Interviewer: A phenylalanine sits among the strands of our target, an ACT domain-containing protein, facing a helical minibinder of 67 residues.

The target sequence is: MKERIVITVIGADKTGIVANVSTKLSELKLNIIDITQKVFEDNIFAMIMLVEVEKNVDIKKLQEEFKVFEGKIGVKVFLQHEEIFKTMHRI

The starting binder is: SDAEVLRFAMLAAVLLKQIRAVFGPSGAGRRESAAVEEVITEFYGRRYGRTEREKRLFRRLFRELLQ

Modelled complex:
């Protein structure tokens, strides 16, 4: 059963942020369900994505993948499981 | 349903609080935090508030949880 994570990207707006993030997700074979993005005054870019992942995904390892990515394009990336408090199997 | 809207408002609030903690109390990332708050509000409001009633409920609950 698949689960979902929320990926948030923020930093100075520059050409290719969305393309680079999308390419990275494609390389990881992660499906993007939804995107919201905006460029703000003072050249700030912010984006939030809903992304499908496998049930047993290692969020910390995935965060490490994007940490290298942050250095490459100079944005910050946050990953959060959609259901942070979902910790128990329901009966 | 209203329970579903509440759950997603809680998730949005936790995310924003987490991002605010990273950009810090110094105010150096205040503009970035405000930008992220707007995008989070739009994303969760649009995706999980399908009716105008649900959108109003989401925005109210999100605002209350951030206080």
């Amino acid at each position: 059963m698949k689960e979902r994570i929320v990926i948030t990207v923020i930093g100075a707006d520059k050409t290719g942020i969305v393309a680079n993030v999308s390419t990275k997700l494609s390389e990881l074979k992660l499906n993007i369900i939804d995107i919201t993005q905006k460029v703000f005054e003072d050249n700030i870019f912010a984006m939030i994505m809903l992304v499908e992942v496998e049930k047993n995904v290692d969020i910390k390892k995935l965060q490490e993948e994007f940490k290298v990515f942050e250095g490459k394009i100079g944005v910050k990336v946050f990953l959060q499981h959609e259901e942070i408090f979902k910790t128990m199997h329901r009966i | 349903s209203d329970a579903e809207v509440l759950r997603f408002a809680m998730l949005a609030a936790v995310l924003l609080k987490q991002i605010r903690a990273v950009f810090g109390p110094s105010g150096a990332g205040r503009r970035e935090s405000a930008a992220v708050e707007e995008v989070i509000t739009e994303f969760y409001g649009r995706r999980y508030g399908r009716t105008e009633r649900e959108k109003r409920l989401f925005r109210r609950l999100f605002r209350e949880l951030l206080q």

What kind of evidence do we have?

Designer: The structures and binding effects all come from computation, not measurement. Each step alters the binder and is compared with the parent, the best design so far.

Interviewer: Binder Phe43, on helix 2, lies against target Asp34, Thr36, Ile48 and Leu50. Does p.Phe43Asn impair binding?

Designer: Yes, predicted binding is impaired, so the parent stays. The variant cannot be placed reliably on the target. A small polar amide probably cannot replace a ring covering that partly hydrophobic patch.

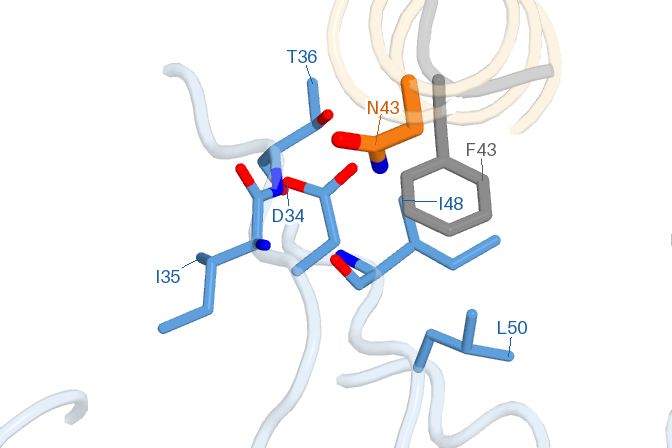
The p.Phe43Asn variant laid onto the parent's pose, with the old side chain gray, the new one orange, and target Asp34, Ile35, Thr36, Ile48 and Leu50 blue. Only one of the repeated predictions is pictured each time, with dashes for its possible hydrogen bonds; the text goes by what most predictions agree on, which may be fewer bonds.

Interviewer: Neighbouring binder Glu42 rests on target Thr36. Which binds more tightly, p.Glu42Asn or the parent?

Designer: Neither; they look equivalent in the prediction, and the parent is kept. Asparagine only grazes Thr36, while binder Ile19 gains contact with target Ile10. The glutamate seems to contribute little.

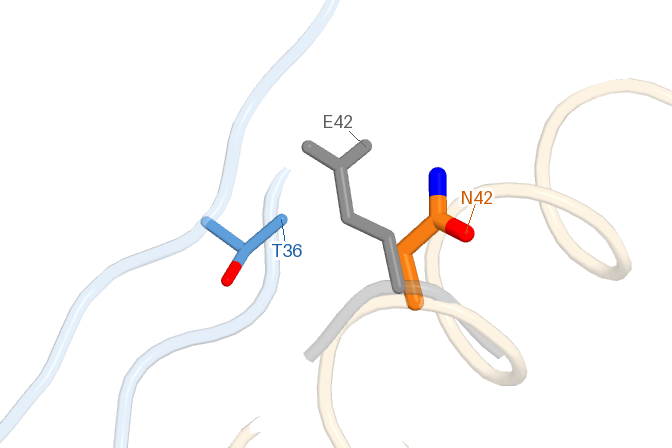
The p.Glu42Asn substitution beside target Thr36.

Interviewer: Back to the binder's ring over target Ile48 and Leu50. Tell me if p.Phe43Val compromises binding.

Designer: Yes, modelled binding is compromised, again without a dependable pose. Valine is hydrophobic, so greasiness alone appears insufficient. This position probably needs the reach and broad surface of phenylalanine, which stays.

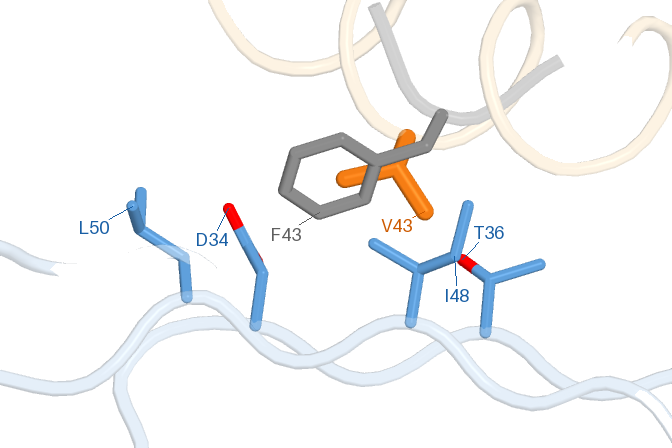
The p.Phe43Val substitution with target Asp34, Thr36, Ile48 and Leu50.

Interviewer: Binder Glu38, on helix 2, forms a salt bridge with target Lys38 and touches that strand phenylalanine, target Phe40. Is p.Glu38Arg favourable or unfavourable?

Designer: Neither; it is predicted to be neutral and is not adopted. Arginine still meets Phe40, but the salt bridge goes, as does binder Phe43's contact with target Leu50. Tolerance of a reversed charge suggests that this bridge matters little.

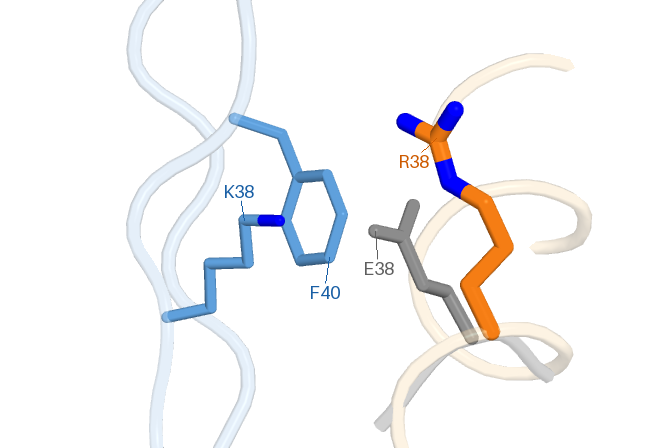
The p.Glu38Arg substitution with target Lys38 and Phe40.

Interviewer: Binder Val36, also on helix 2, sits against target Ile10. Does p.Val36Ala impair binding?

Designer: No, it greatly improves predicted binding, and this variant becomes the parent. Alanine only brushes Ile10. On the binder's helix 1, Arg7 gains a hydrogen bond to the backbone of target Glu82, and Leu11 meets target Gln80, although helix 2 gives up some contacts. Perhaps the smaller side chain relieves crowding and lets both helices settle better.

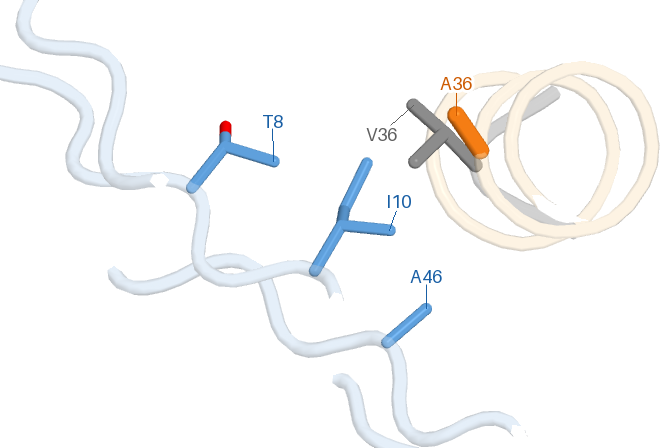
The p.Val36Ala substitution with target Thr8, Ile10 and Ala46.

Interviewer: Further along helix 2, Arg46 makes a salt bridge with target Asp34 and a hydrogen bond with target Thr36. Compare p.Arg46Lys with the parent: which binds more tightly?

Designer: Neither, by prediction, so arginine stays. Lysine keeps both interactions and adds a hydrogen bond to the backbone of target Ile35. Either long, positive side chain appears acceptable.

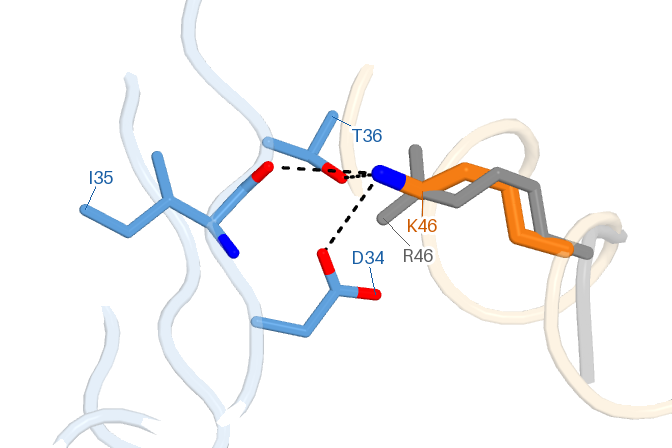
The p.Arg46Lys substitution with target Asp34, Ile35 and Thr36.

Interviewer: This step pairs p.Gln18Arg with p.Glu32Leu. Binder Gln18, on helix 1, skims target Phe78, while Glu32, on helix 2, lies against target Ile10 and Ile44. Tell me if the pair compromises binding.

Designer: It doesn't; it strengthens predicted binding, and both substitutions enter the parent. Arg18 donates a hydrogen bond to the backbone of target Leu79. Leu32 keeps the isoleucine contacts and adds target Gly11, and binder Phe43 regains target Asp34. Leucine plausibly suits those nonpolar neighbours better than a carboxylate, and arginine reaches further than glutamine, but neither can be credited separately.

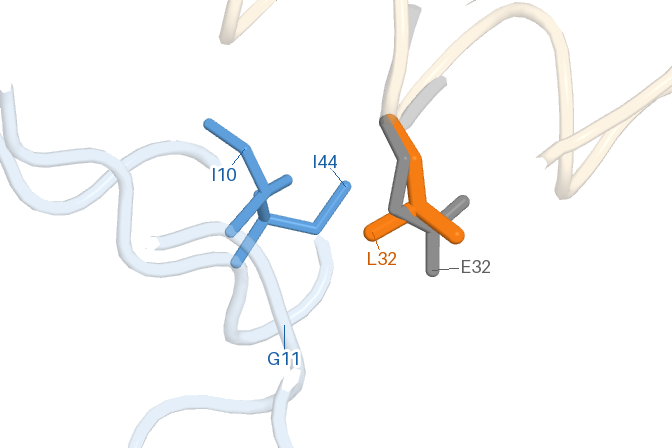
The p.Glu32Leu substitution with target Ile10, Gly11 and Ile44.

Interviewer: In this parent, Arg46 still engages target Asp34 and Thr36. Is p.Arg46Lys favourable or unfavourable here?

Designer: Neither; it again computes as neutral, and arginine remains. This time lysine loses the salt bridge and hardly reaches target Ile35 and Thr36, while binder Phe43 loses target Asp34. Those polar interactions may matter less than their appearance suggests.

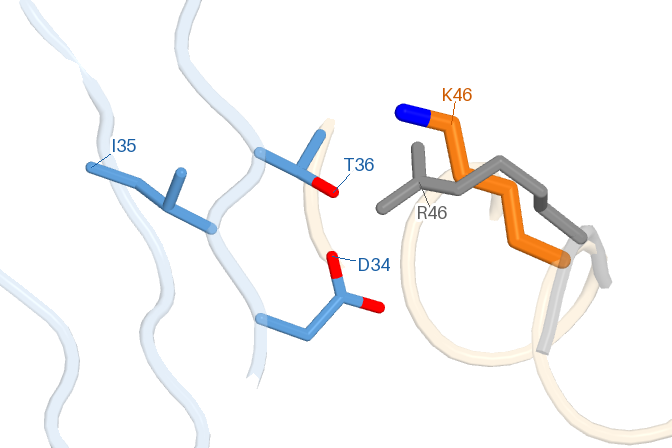
The p.Arg46Lys substitution near target Asp34, Ile35 and Thr36.

Interviewer: Binder Leu32 covers target Ile10, Gly11 and Ile44. Does p.Leu32Met impair binding?

Designer: No; binding is expected to remain intact, with no gain to displace leucine. Methionine covers the same residues, and binder Tyr44 picks up a hydrogen bond to target Gln80. Hydrophobic side chains of about this size seem interchangeable here.

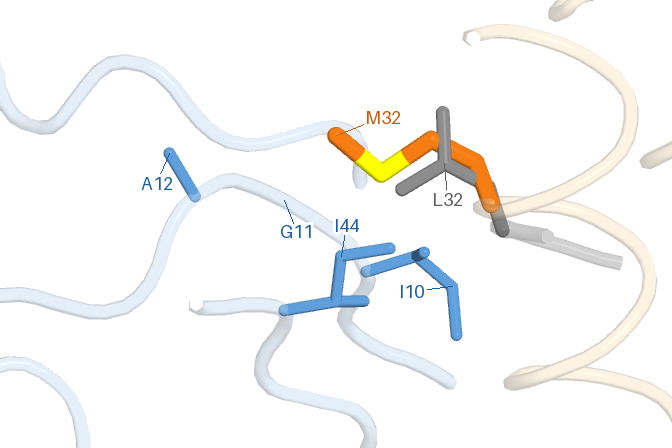
The p.Leu32Met substitution with target Ile10, Gly11, Ala12 and Ile44.

Interviewer: Binder Ala35, on helix 2, is in contact with target Phe40. Which binds more tightly, p.Ala35Tyr or the parent?

Designer: The parent does, by a wide predicted margin, and it stays. Tyrosine touches target Lys38 and Ala46 as well as Phe40. However, binder Leu11, Phe23 and Leu32 lose target Glu82, Phe78 and Gly11, respectively. The ring probably acts as a wedge where a methyl group allows close approach.

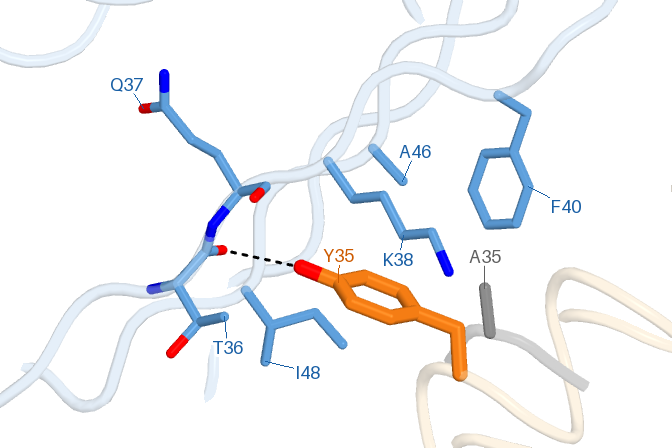
The p.Ala35Tyr substitution, with the parent laid onto the new pose, near target Thr36, Gln37, Lys38, Phe40, Ala46 and Ile48.

Interviewer: One helical turn on, binder Val39 nestles among target Phe40, Ala46 and Ile48. Tell me if p.Val39Trp compromises binding.

Designer: Yes, severely in the prediction, so valine is retained. Tryptophan spreads onto target Thr36, Gln37, Lys38 and Met47, and the binder shifts. Its helix 1 loses hydrogen bonds to target Leu79 and Gln80. The indole is likely too bulky, gaining local contact at the expense of the overall fit.

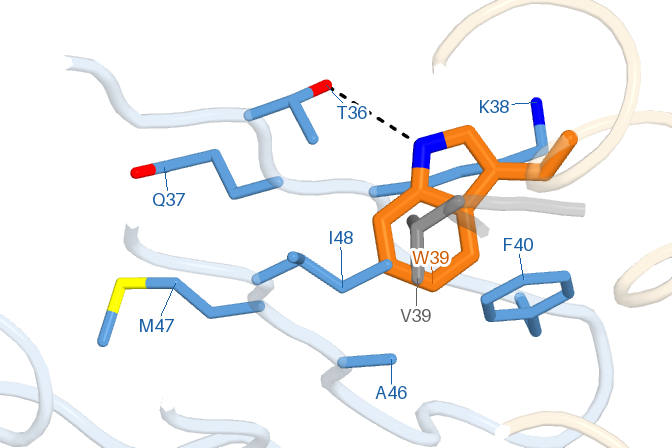
The p.Val39Trp substitution with target Thr36, Gln37, Lys38, Phe40, Ala46, Met47 and Ile48.

Interviewer: Binder Arg50 lies in a loop and makes no lasting contact with the target. Is p.Arg50Ser favourable or unfavourable?

Designer: Neither; the modelled effect is neutral, and the parent stands. Serine does not engage the target either, which presumably explains the indifference.

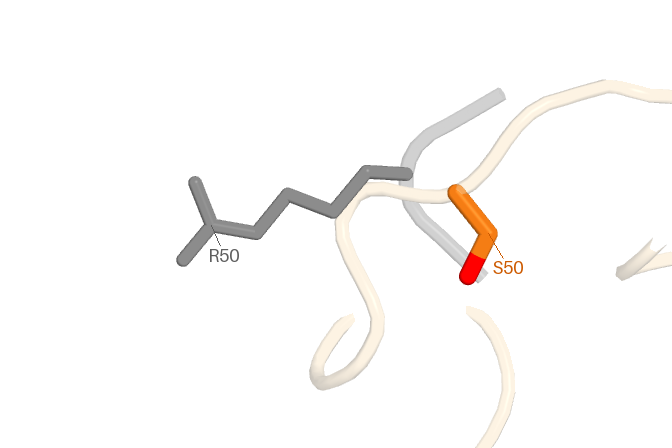
The p.Arg50Ser substitution, with no target residue near enough to draw.

Interviewer: On helix 1, Leu11 touches target Gln80, Glu82, Ile84 and Phe85, and its backbone hydrogen-bonds to Gln80. Does p.Leu11Ala impair binding?

Designer: No, it improves computed binding and is carried forward. Alanine keeps the backbone bond and the Ile84 contact. Binder Phe8 now meets target Glu83, binder Val14 meets target Ile84, and binder Arg18 hydrogen-bonds to target Gln80. Trimming the side chain may let this target loop lie more snugly along the helix.

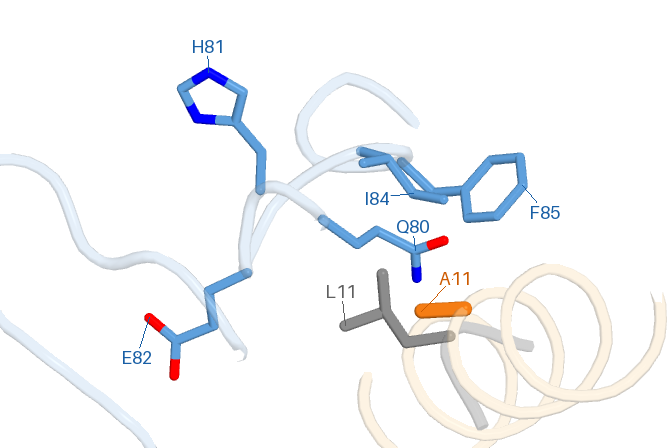
The p.Leu11Ala substitution with target Gln80, His81, Glu82, Ile84 and Phe85.

Interviewer: Binder Phe23, on helix 1, leans on target Ile10, Lys76 and Phe78. Compare p.Phe23Leu with the parent: which binds more tightly?

Designer: Neither; they are predicted to be equivalent, so phenylalanine stays. Leucine makes only glancing contact with Ile10 and Lys76. Binder Ile19 gains target Thr8, while binder Val22 loses target Lys76. This ring appears replaceable, at least by leucine.

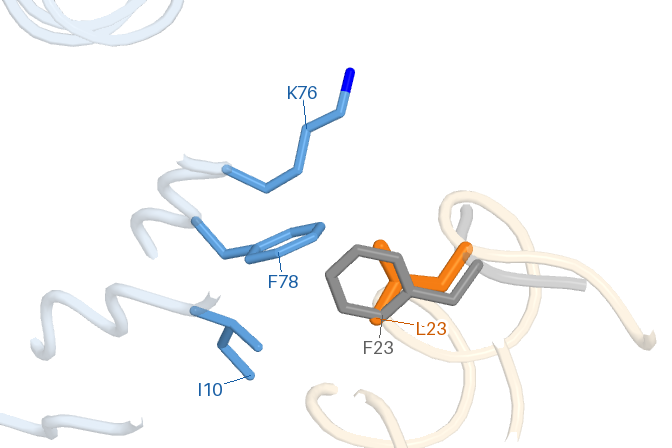
The p.Phe23Leu substitution with target Ile10, Lys76 and Phe78.

Interviewer: Binder Val39 now contacts target Thr36, Phe40, Ala46 and Ile48. Tell me if p.Val39Leu compromises binding.

Designer: No, predicted binding is intact, and the parent is unchanged. Leucine trades Phe40 for target Gln37 and Met47, while binder Phe43 loses target Thr36 and Met49. There seems to be room for an extra carbon, though not for tryptophan's rings.

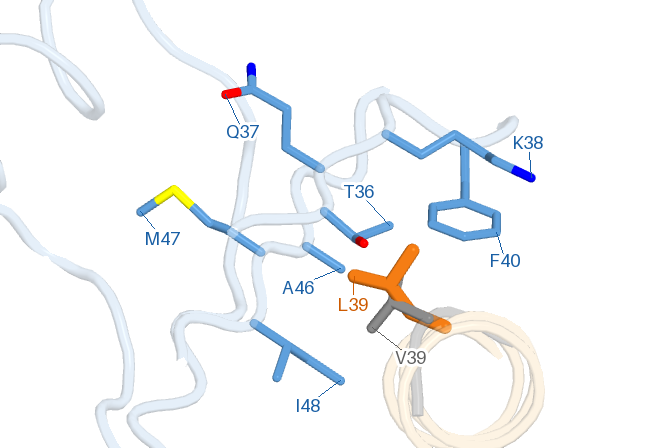
The p.Val39Leu substitution with target Thr36, Gln37, Lys38, Phe40, Ala46, Met47 and Ile48.

Interviewer: Binder Ala3, early in helix 1, just reaches target His89. Is p.Ala3Phe favourable or unfavourable?

Designer: Neither; it looks neutral in the model and is left out. The ring rests against target Met88, but a peripheral contact with a loop may be too exposed to add much.

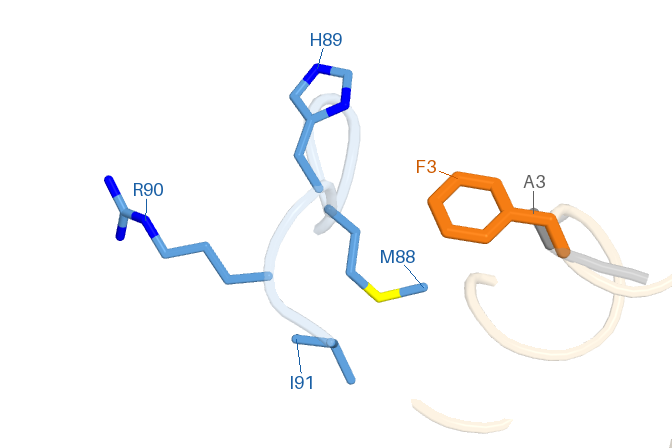
The p.Ala3Phe substitution with target Met88, His89, Arg90 and Ile91.

Interviewer: Which design ranks best overall?

Designer: The one carrying p.Leu11Ala, p.Gln18Arg, p.Glu32Leu and p.Val36Ala. It is predicted to bind far better than the start, with a confidently modelled interface.

Its sequence is: SDAEVLRFAMAAAVLLKRIRAVFGPSGAGRRLSAAAEEVITEFYGRRYGRTEREKRLFRRLFRELLQ

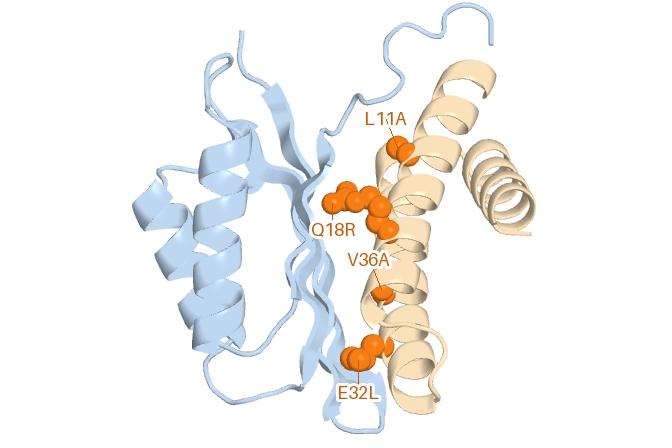
The whole final complex, with the target pale blue, the binder pale orange and the side chains that differ from the start as orange spheres.

Interviewer: What does this target want from a binder?

Designer: The predictions favour a close, largely hydrophobic fit between helix 2 and the target's strands. That means a broad ring at binder position 43, over target Ile48 and Leu50, and valine or leucine at 39. They favour alanine at binder positions 35, 36 and 11, which face target Phe40, Ile10 and the Ile84 loop, respectively. Arginine at binder position 18, reaching the target's backbone, is favoured together with leucine or methionine at 32.

The binder's charged positions 38, 42, 46 and 50 tolerate the replacements tried, as do positions 3 and 23. The predictions argue against shrinking binder Phe43 to valine or asparagine, and against bulky aromatics at 35 or 39, even when they touch more of the target.